Nanobody swaps against a DUF2185 domain-containing protein

The starting design is a nanobody (VHH) that lies against its target, a DUF2185 domain-containing protein from Comamonadaceae, using framework residues, CDR2 and CDR3. Computation is the only source of the structures and binding effects described here; none is measured.

Target sequence: MTWNFLQPRNLAVITTNRVVAGENEVLHVSHDEDDGGWQFLDGAAFAEADALVVGLGRMIDSDPTLAELADLPEGFVAKRRSKSDAWVRERRV

Starting nanobody: QVQLQESGGGLVQAGESLRLSCAASGGISSFYGLGWFRQAPGKEREFVASIYRDRPTTYAMDFVKGRFTISRDNSKNTLYLQMNSLKPEDTAVYYCAAKYRRSLSWVESGIDYWGQGTQVTVSS

The predicted pose of the binder on its target:
């Protein structure tokens, strides 16, 4: 398998308990400008208690369609309506 | 300037426990995030666990969740990592880290202070 991210597989990234549980798909991805962090979210509001930290590699292994976002610049988000839809990228306001 | 110094590392058998401490010479209350990282020989340093000011929830990577517990004692300016049910793959140098940035993320470029590291070795 090809690893296309500049960051290593063990980079700690933010997700939610519902995403990890497989209850919700990753539909919103951000590469944060202020600290270079990554978030892999389902697009719904979540409480801080619902946030989880996992390895970047685990996210990609569970959903290979996320690998397409390896070149998402800092300060951008990618959104899609479903796992089968194309990503739409936009600068975070 | 803050200095972070880890202690409590050592050689243990698989299944045993260790508690790491991280003393902060400037106090820990001004930091938003406090965390632990580890680096095994020949591997990149990886996030282990974090605790945040003003948040009740602590966070840990899935490979240690349920086994490792991060905590702090503000009166002693000390961050802790309780490591239970240790496995040989937990063998690494463990570093404490502190940051001012109010973010859950732990990208290394955003970390303000690192400790010197303490060796943990878990024999099979």
């Amino acid at each position: 398998m090809t690893w296309n991210f500049l960051q290593p597989r063990n980079l700690a990234v933010i997700t939610t308990n519902r995403v990890v549980a497989g209850e919700n798909e990753v539909l919103h991805v951000s590469h944060d400008e202020d600290d270079g962090g990554w978030q892999f979210l389902d697009g719904a509001a979540f409480a801080e208690a619902d946030a989880l930290v996992v390895g970047l590699g685990r996210m990609i292994d569970s959903d290979p369609t996320l690998a397409e976002l390896a070149d998402l610049p800092e300060g951008f988000v990618a959104k899609r309506r479903s796992k089968s839809d194309a990503w739409v990228r936009e600068r975070r306001v | 300037q803050v200095q972070l110094q880890e202690s409590g590392g050592g050689l243990v058998q698989a299944g045993e426990s260790l508690r790491l401490s991280c003393a902060a010479s400037g106090g820990i209350s001004s930091f938003y995030g406090l965390g632990w990282f580890r680096q095994a020989p020949g591997k990149e340093r990886e996030f282990v666990a974090s605790i945040y000011r003003d948040r009740p929830t602590t966070y840990a990577m899935d490979f240690v969740k349920g086994r490792f517990t991060i905590s702090r004692d503000n009166s002693k300016n000390t961050l802790y990592l309780q490591m239970n049910s240790l496995k040989p793959e937990d063998t690494a140098v463990y570093y404490c880290a502190a940051k001012y940035r109010r973010s859950l993320s732990w990208v290394e470029s955003g970390i303000d202070y690192w400790g010197q590291g303490t060796q943990v070795t878990v024999s099979s």

Numbering runs sequentially along each chain, without an antibody scheme. Framework Phe47 and Met61 rest on the target's strand residues Ala12 and Val53, while Glu46 meets target Asn10 and Asp62 pairs with target Arg58. CDR2 lies along target Glu48 and Ala51 to Val53, and CDR3 reaches target Ile14 and the acidic loop at Asp34 and Asp35. Every swap is in the nanobody, and each mutant is compared with the baseline, the best design so far.

Arg101His changes a CDR3 residue that lies against target Asp34 and Asp35 and hydrogen-bonds to the Asp34 backbone. Computed binding is essentially unchanged. Histidine keeps only the packing against Asp34, which suggests that the arginine's other contacts add little.

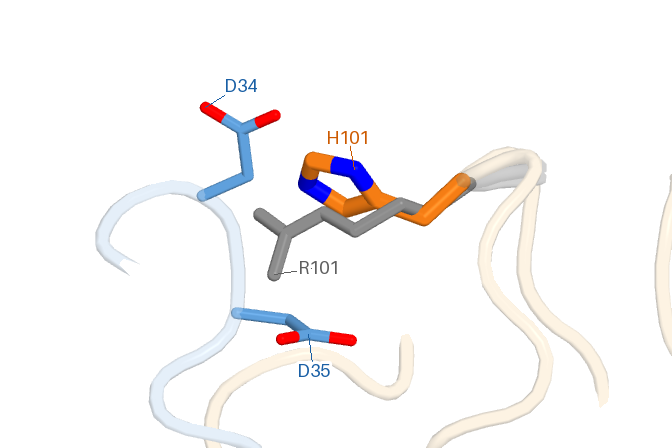
Arg101His beside target Asp34 and Asp35, with the old side chain gray, the new one orange and target residues blue. These views use one predicted model apiece and draw its polar contacts as dashes; the discussion ignores those that don't recur across predictions.

Arg101His/Val107Tyr repeats that swap and replaces a CDR3 valine touching target Asp35. The mutant is predicted to bind more weakly, and its position on the target is uncertain. Since His101 alone is neutral, the tyrosine is the likely cause, perhaps through its bulk.

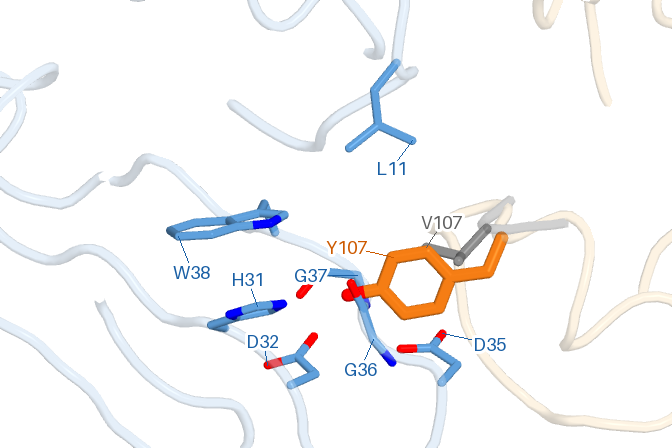
Val107Tyr, laid onto the baseline's pose, near target Leu11 and Asp35 to Trp38.

In Arg55His/Arg101Asn, the arginine at target Asp34 and Asp35 changes along with CDR2 Arg55, which forms a salt bridge with target Glu48. Computed binding goes down, and no reliable placement emerges. Removing two positive charges that face acidic residues may be responsible.

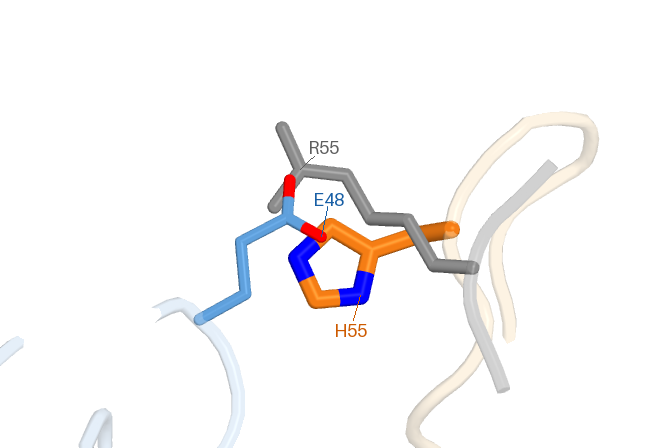
Arg55His beside target Glu48.

Thr57Ser/Val107Ile alters a CDR2 threonine that grazes target Ala49 and the valine on target Asp35. Predicted binding stays about level. Ser57 still grazes Ala49, while Ile107 settles against target Leu11, Gly36 and Gly37, so a slightly larger aliphatic side chain seems to fit.

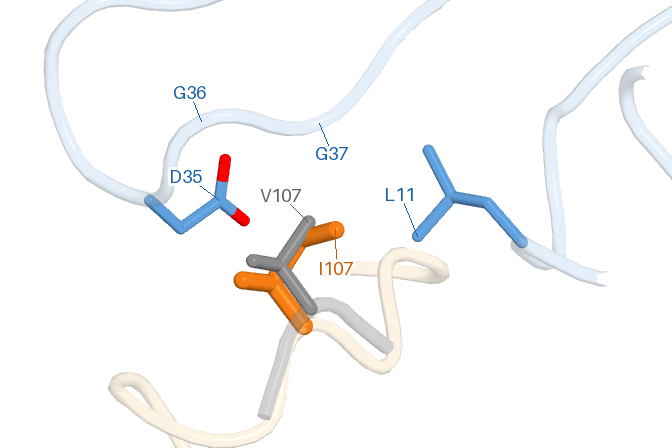
Val107Ile among target Leu11, Asp35, Gly36 and Gly37.

Arg55His/Arg101Glu again replaces the arginines at target Glu48 and the Asp34 loop. The pair is expected to hurt binding, and the modelled complex is unreliable. Histidine is shorter and mostly uncharged, making it a poor partner for Glu48, and the acidic loop may repel glutamate.

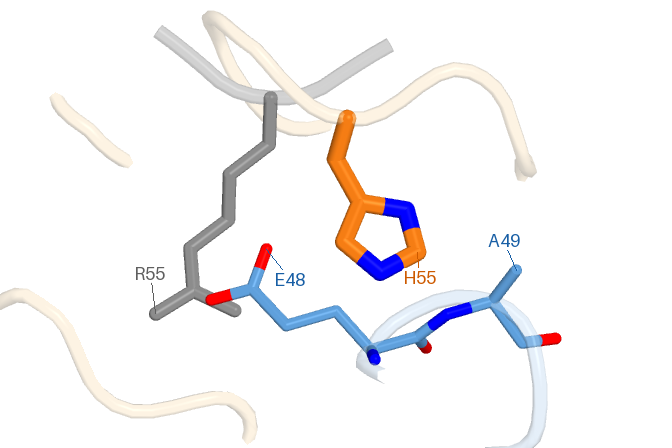
Arg55His near target Glu48 and Ala49.

Gly110Arg adds a side chain at a CDR3 position with no steady hold on the target. Computed binding goes up sharply, and this mutant becomes the baseline. Arg110 hydrogen-bonds to the backbone of target Glu33 and Asp34, lies against Asp35 and forms a salt bridge with Glu74. Nanobody Ser105 also gains packing against Asp35 as Val107 loses it. The long, positive arginine, with several hydrogen-bond donors, appears well matched to this acidic patch.

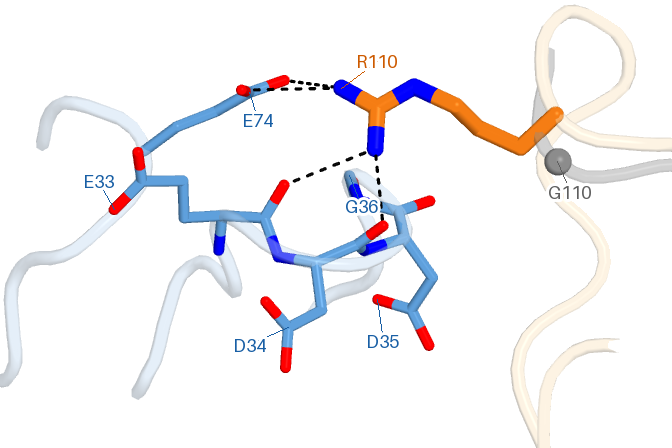
Gly110Arg with target Glu33 to Gly36 and Glu74.

Pro56His/Leu104Phe changes a CDR2 proline that brushes target Glu48 and a CDR3 leucine resting on target Ile14. Together they are predicted to diminish binding. His56 finds no lasting contact, while Phe104 reaches both Ile14 and Glu48, and nanobody Arg55 loses its salt bridge. The ring may crowd Arg55 away, although removing the proline could also reshape CDR2.

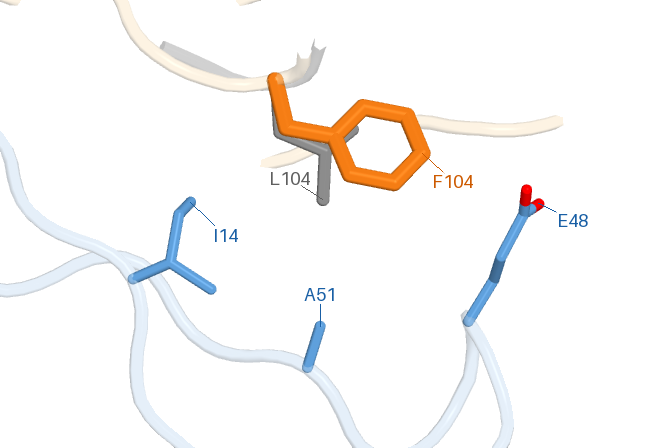
Leu104Phe near target Ile14, Glu48 and Ala51.

Arg110Leu replaces the arginine linking the target's acidic loop to Glu74. This mutant is predicted to bind more weakly. Leucine still touches Asp35 but makes neither the hydrogen bonds nor the salt bridge, and nanobody Arg101 loses its packing on the loop. Hydrophobic contact alone seems insufficient here.

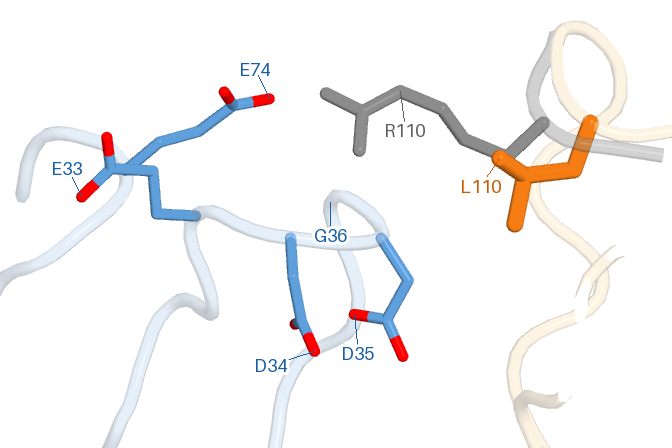
Arg110Leu with target Glu33 to Gly36 and Glu74.

Tyr59His/Ser103Asn swaps a CDR2 tyrosine lying on target Ala51 and Val53 and a CDR3 serine hydrogen-bonded to target Asp35. Computed binding goes down. His59 keeps only Val53, Asn103 hardly reaches Asp35, and nanobody Arg101 loses its packing there. Either the smaller ring or the lost hydrogen bond could account for the drop.

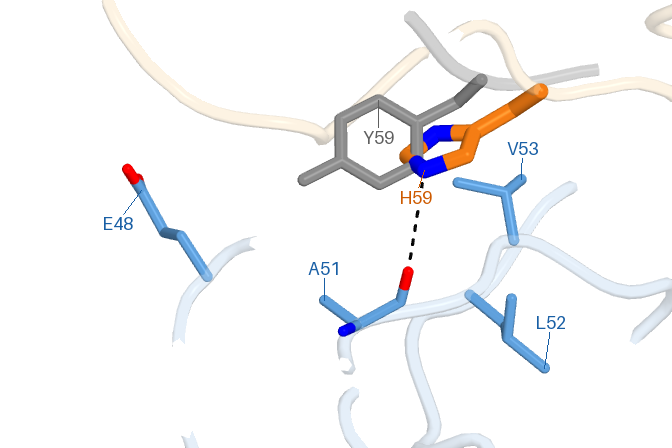
Tyr59His near target Glu48, Ala51, Leu52 and Val53.

Trp106Leu/Arg110Gly changes a CDR3 tryptophan with no steady target contact and removes the side chain bridging to target Glu74. The combination is expected to hurt binding. Neither new residue engages the target, and nanobody Arg101 and Ser105 lose contacts with the acidic loop. Undoing Gly110Arg is probably explanation enough, leaving the effect of Leu106 unknown.

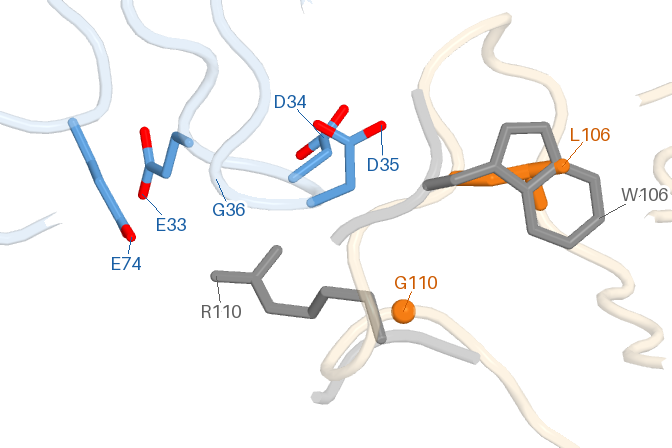
Arg110Gly and Trp106Leu, with target Glu33 to Gly36 and Glu74.

Tyr59Trp/Arg101Ser enlarges the ring on target Ala51 and Val53 and shortens the residue on target Asp34 and Asp35. The mutant is predicted to bind more tightly and takes over as the baseline. Trp59 spans Glu48 and Val53 and hydrogen-bonds to the Ala51 backbone, while Ser101 has no steady contact. The broader ring is a plausible source of the gain, though the two swaps are not separated.

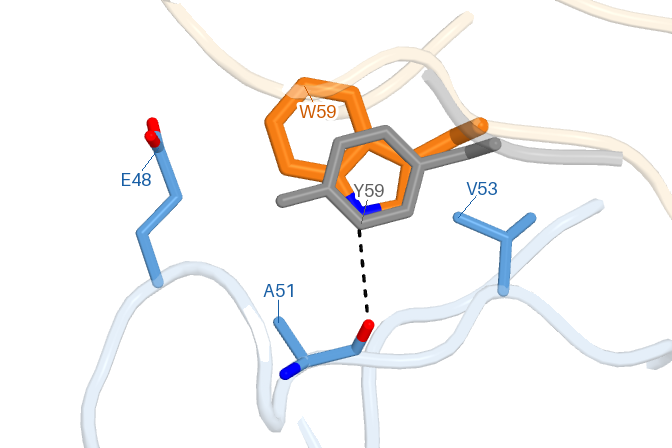
Tyr59Trp with target Glu48, Ala51 and Val53.

Leu104Phe/Val107His puts rings in place of the leucine on target Ile14 and the valine, which now rests on target Gly36. Computed binding goes down steeply. Phe104 again reaches Ile14 and Glu48, His107 only skims target Gln7, Leu11, Asp35 and Gly36, and nanobody Trp59 trades its hydrogen bond to Ala51 for packing. Either ring may disturb how the nanobody sits.

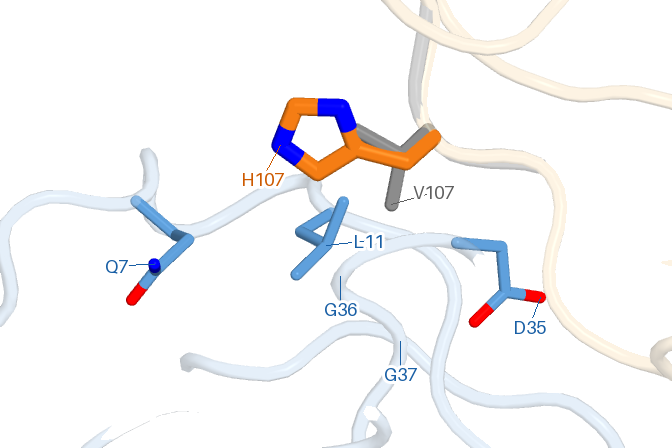
Val107His near target Gln7, Leu11 and Asp35 to Gly37.

Ser105Tyr replaces a small CDR3 residue that touches and hydrogen-bonds to target Asp35. It is predicted to diminish binding greatly. Yet the tyrosine contacts target Ile14, Asp32, Asp35, Gly37, Trp38 and Gln39, with hydrogen bonds to Asp32 and Gln39. These contacts do not explain the loss; the ring may be forced into too little space.

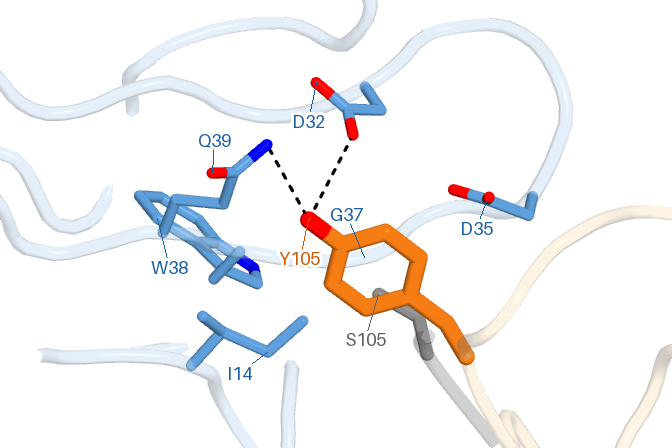
Ser105Tyr among target Ile14, Asp32, Asp35 and Gly37 to Gln39.

Trp59Phe shrinks the ring that covers target Glu48 and Val53 and bonds to the Ala51 backbone. Computed binding goes down. Phenylalanine rests on Ala51 and Val53 but misses Glu48 and has no side-chain donor. Tryptophan's reach, and perhaps its ring NH, therefore seem useful.

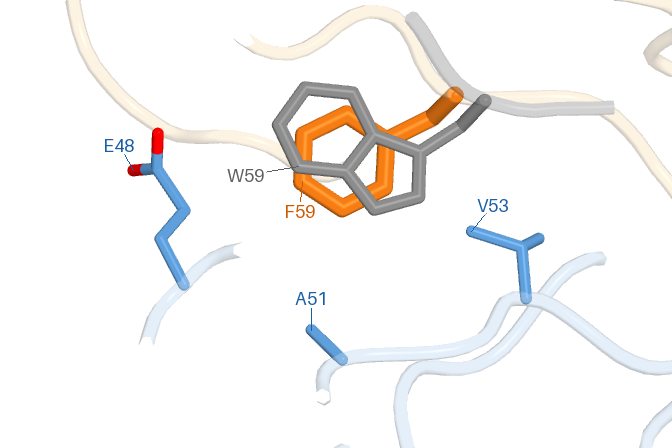
Trp59Phe with target Glu48, Ala51 and Val53.

Thr57Asn/Ser105Gly changes the threonine at the edge of target Glu48 and Ala49 and the serine bonded to target Asp35. The pair is predicted to boost binding, and both swaps enter the baseline. Asn57 remains peripheral, while Gly105 hydrogen-bonds to Asp35 through its own backbone. Glycine may let CDR3 sit more comfortably, but asparagine could also contribute.

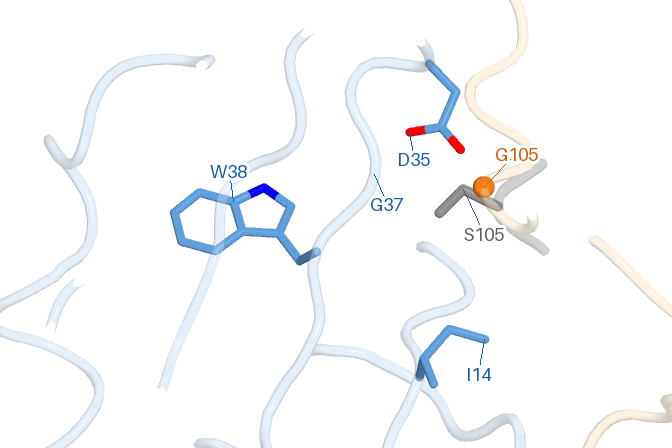
Ser105Gly near target Ile14, Asp35, Gly37 and Trp38.

Gly105His puts a ring on the residue whose backbone bonds to target Asp35. The mutant is predicted to bind far more weakly. Histidine contacts target Ile14, Asp35 and Gly37 to Gln39 and hydrogen-bonds to Asp32, but the backbone bond is gone. As with tyrosine, crowding may outweigh the added contacts.

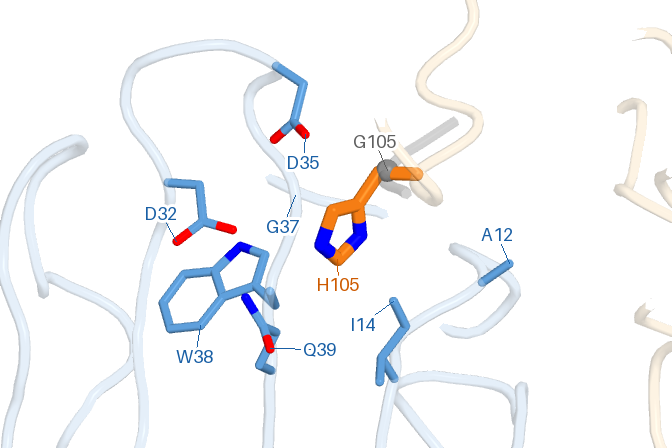
Gly105His among target Ala12, Ile14, Asp32, Asp35 and Gly37 to Gln39.

Gly105Ile gives the same glycine at target Asp35 a branched, nonpolar side chain. Computed binding goes down by a wide margin. Isoleucine presses against target Ile14, Asp35 and Gly37 without hydrogen bonding. Aromatic, polar and aliphatic replacements larger than serine all fare poorly, which points to size as the limit.

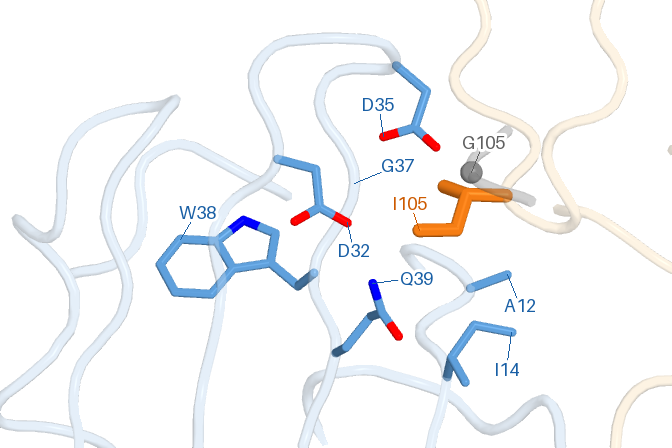
Gly105Ile among target Ala12, Ile14, Asp32, Asp35 and Gly37 to Gln39.

Arg55Tyr/Arg110Lys replaces the arginines paired with target Glu48 and Glu74. This is expected to hurt binding. Tyr55 touches Glu48 without a salt bridge, while Lys110 keeps the Glu74 bridge and the backbone bond to target Glu33 but loses the one to Asp34. Either loss could matter, and a new bond from nanobody Asn57 to the Glu48 backbone apparently does not compensate.

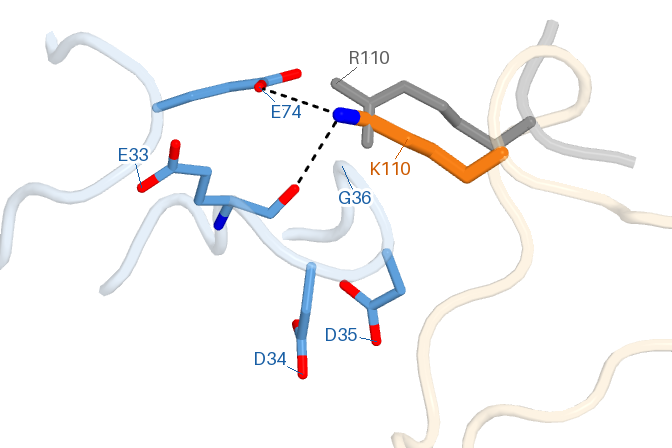
Arg110Lys with target Glu33 to Gly36 and Glu74.

Arg55Val/Gly105Tyr changes the salt-bridge partner of target Glu48 and the glycine bonded to target Asp35. Computed binding goes down heavily, and the nanobody cannot be placed with confidence. Tyrosine at 105 is costly by itself in an earlier baseline, so the valine's share is unclear.

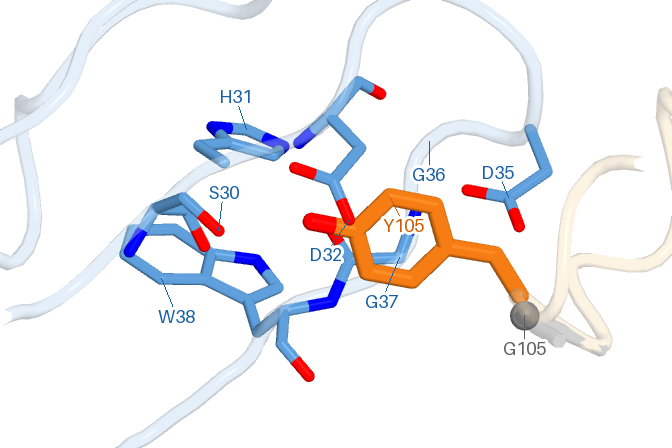
Gly105Tyr, laid onto the baseline's pose, near target Ser30 to Asp32 and Asp35 to Trp38.

The best design overall is Thr57Asn/Tyr59Trp/Arg101Ser/Ser105Gly/Gly110Arg. It is predicted to bind far more tightly than the starting nanobody, and its interface is modelled with confidence.

Final nanobody: QVQLQESGGGLVQAGESLRLSCAASGGISSFYGLGWFRQAPGKEREFVASIYRDRPNTWAMDFVKGRFTISRDNSKNTLYLQMNSLKPEDTAVYYCAAKYSRSLGWVESRIDYWGQGTQVTVSS

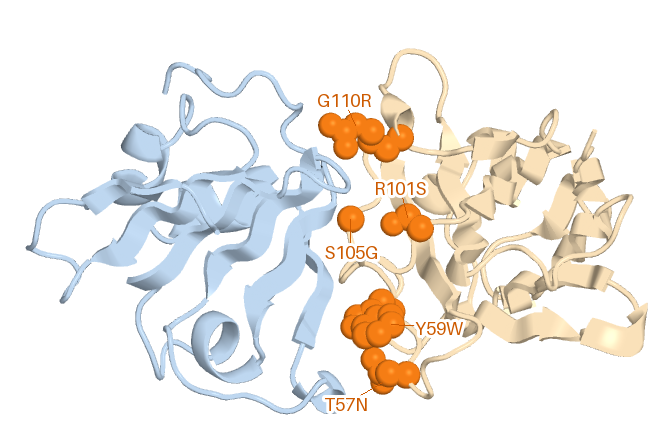
The final complex, with the target pale blue, the nanobody pale orange and side chains that differ from the start as orange spheres.

The predictions favor a binder that meets this target's acidic residues with well-placed positive charges and hydrogen-bond donors. The clearest case is arginine at nanobody position 110, holding the backbone of target Glu33 and Asp34 and pairing with Glu74. Arg55 opposite target Glu48 also looks worth keeping, although it is only ever replaced alongside another swap, whereas the arginine at 101 is dispensable. Target Asp35 is best served by small residues, with serine at 103 and glycine at 105, where the backbone supplies the bond.

On the nonpolar surface, the predictions favor tryptophan at 59 across target Val53 and Glu48, though its hydrogen bond to Ala51 does not appear in the final model. Leu104 on target Ile14 and a modest aliphatic residue at 107, near target Gly36, complete the fit. Framework Phe47 and Met61 cover target Ala12 and Val53, and Asp62 pairs with target Arg58, but none of these is tested by a swap. Above all, the predictions argue against bulk at 105, however many contacts it adds, and against nonpolar replacements at 110. Rings at 104 or 107 and smaller rings at 59 also accompany weaker predicted binding.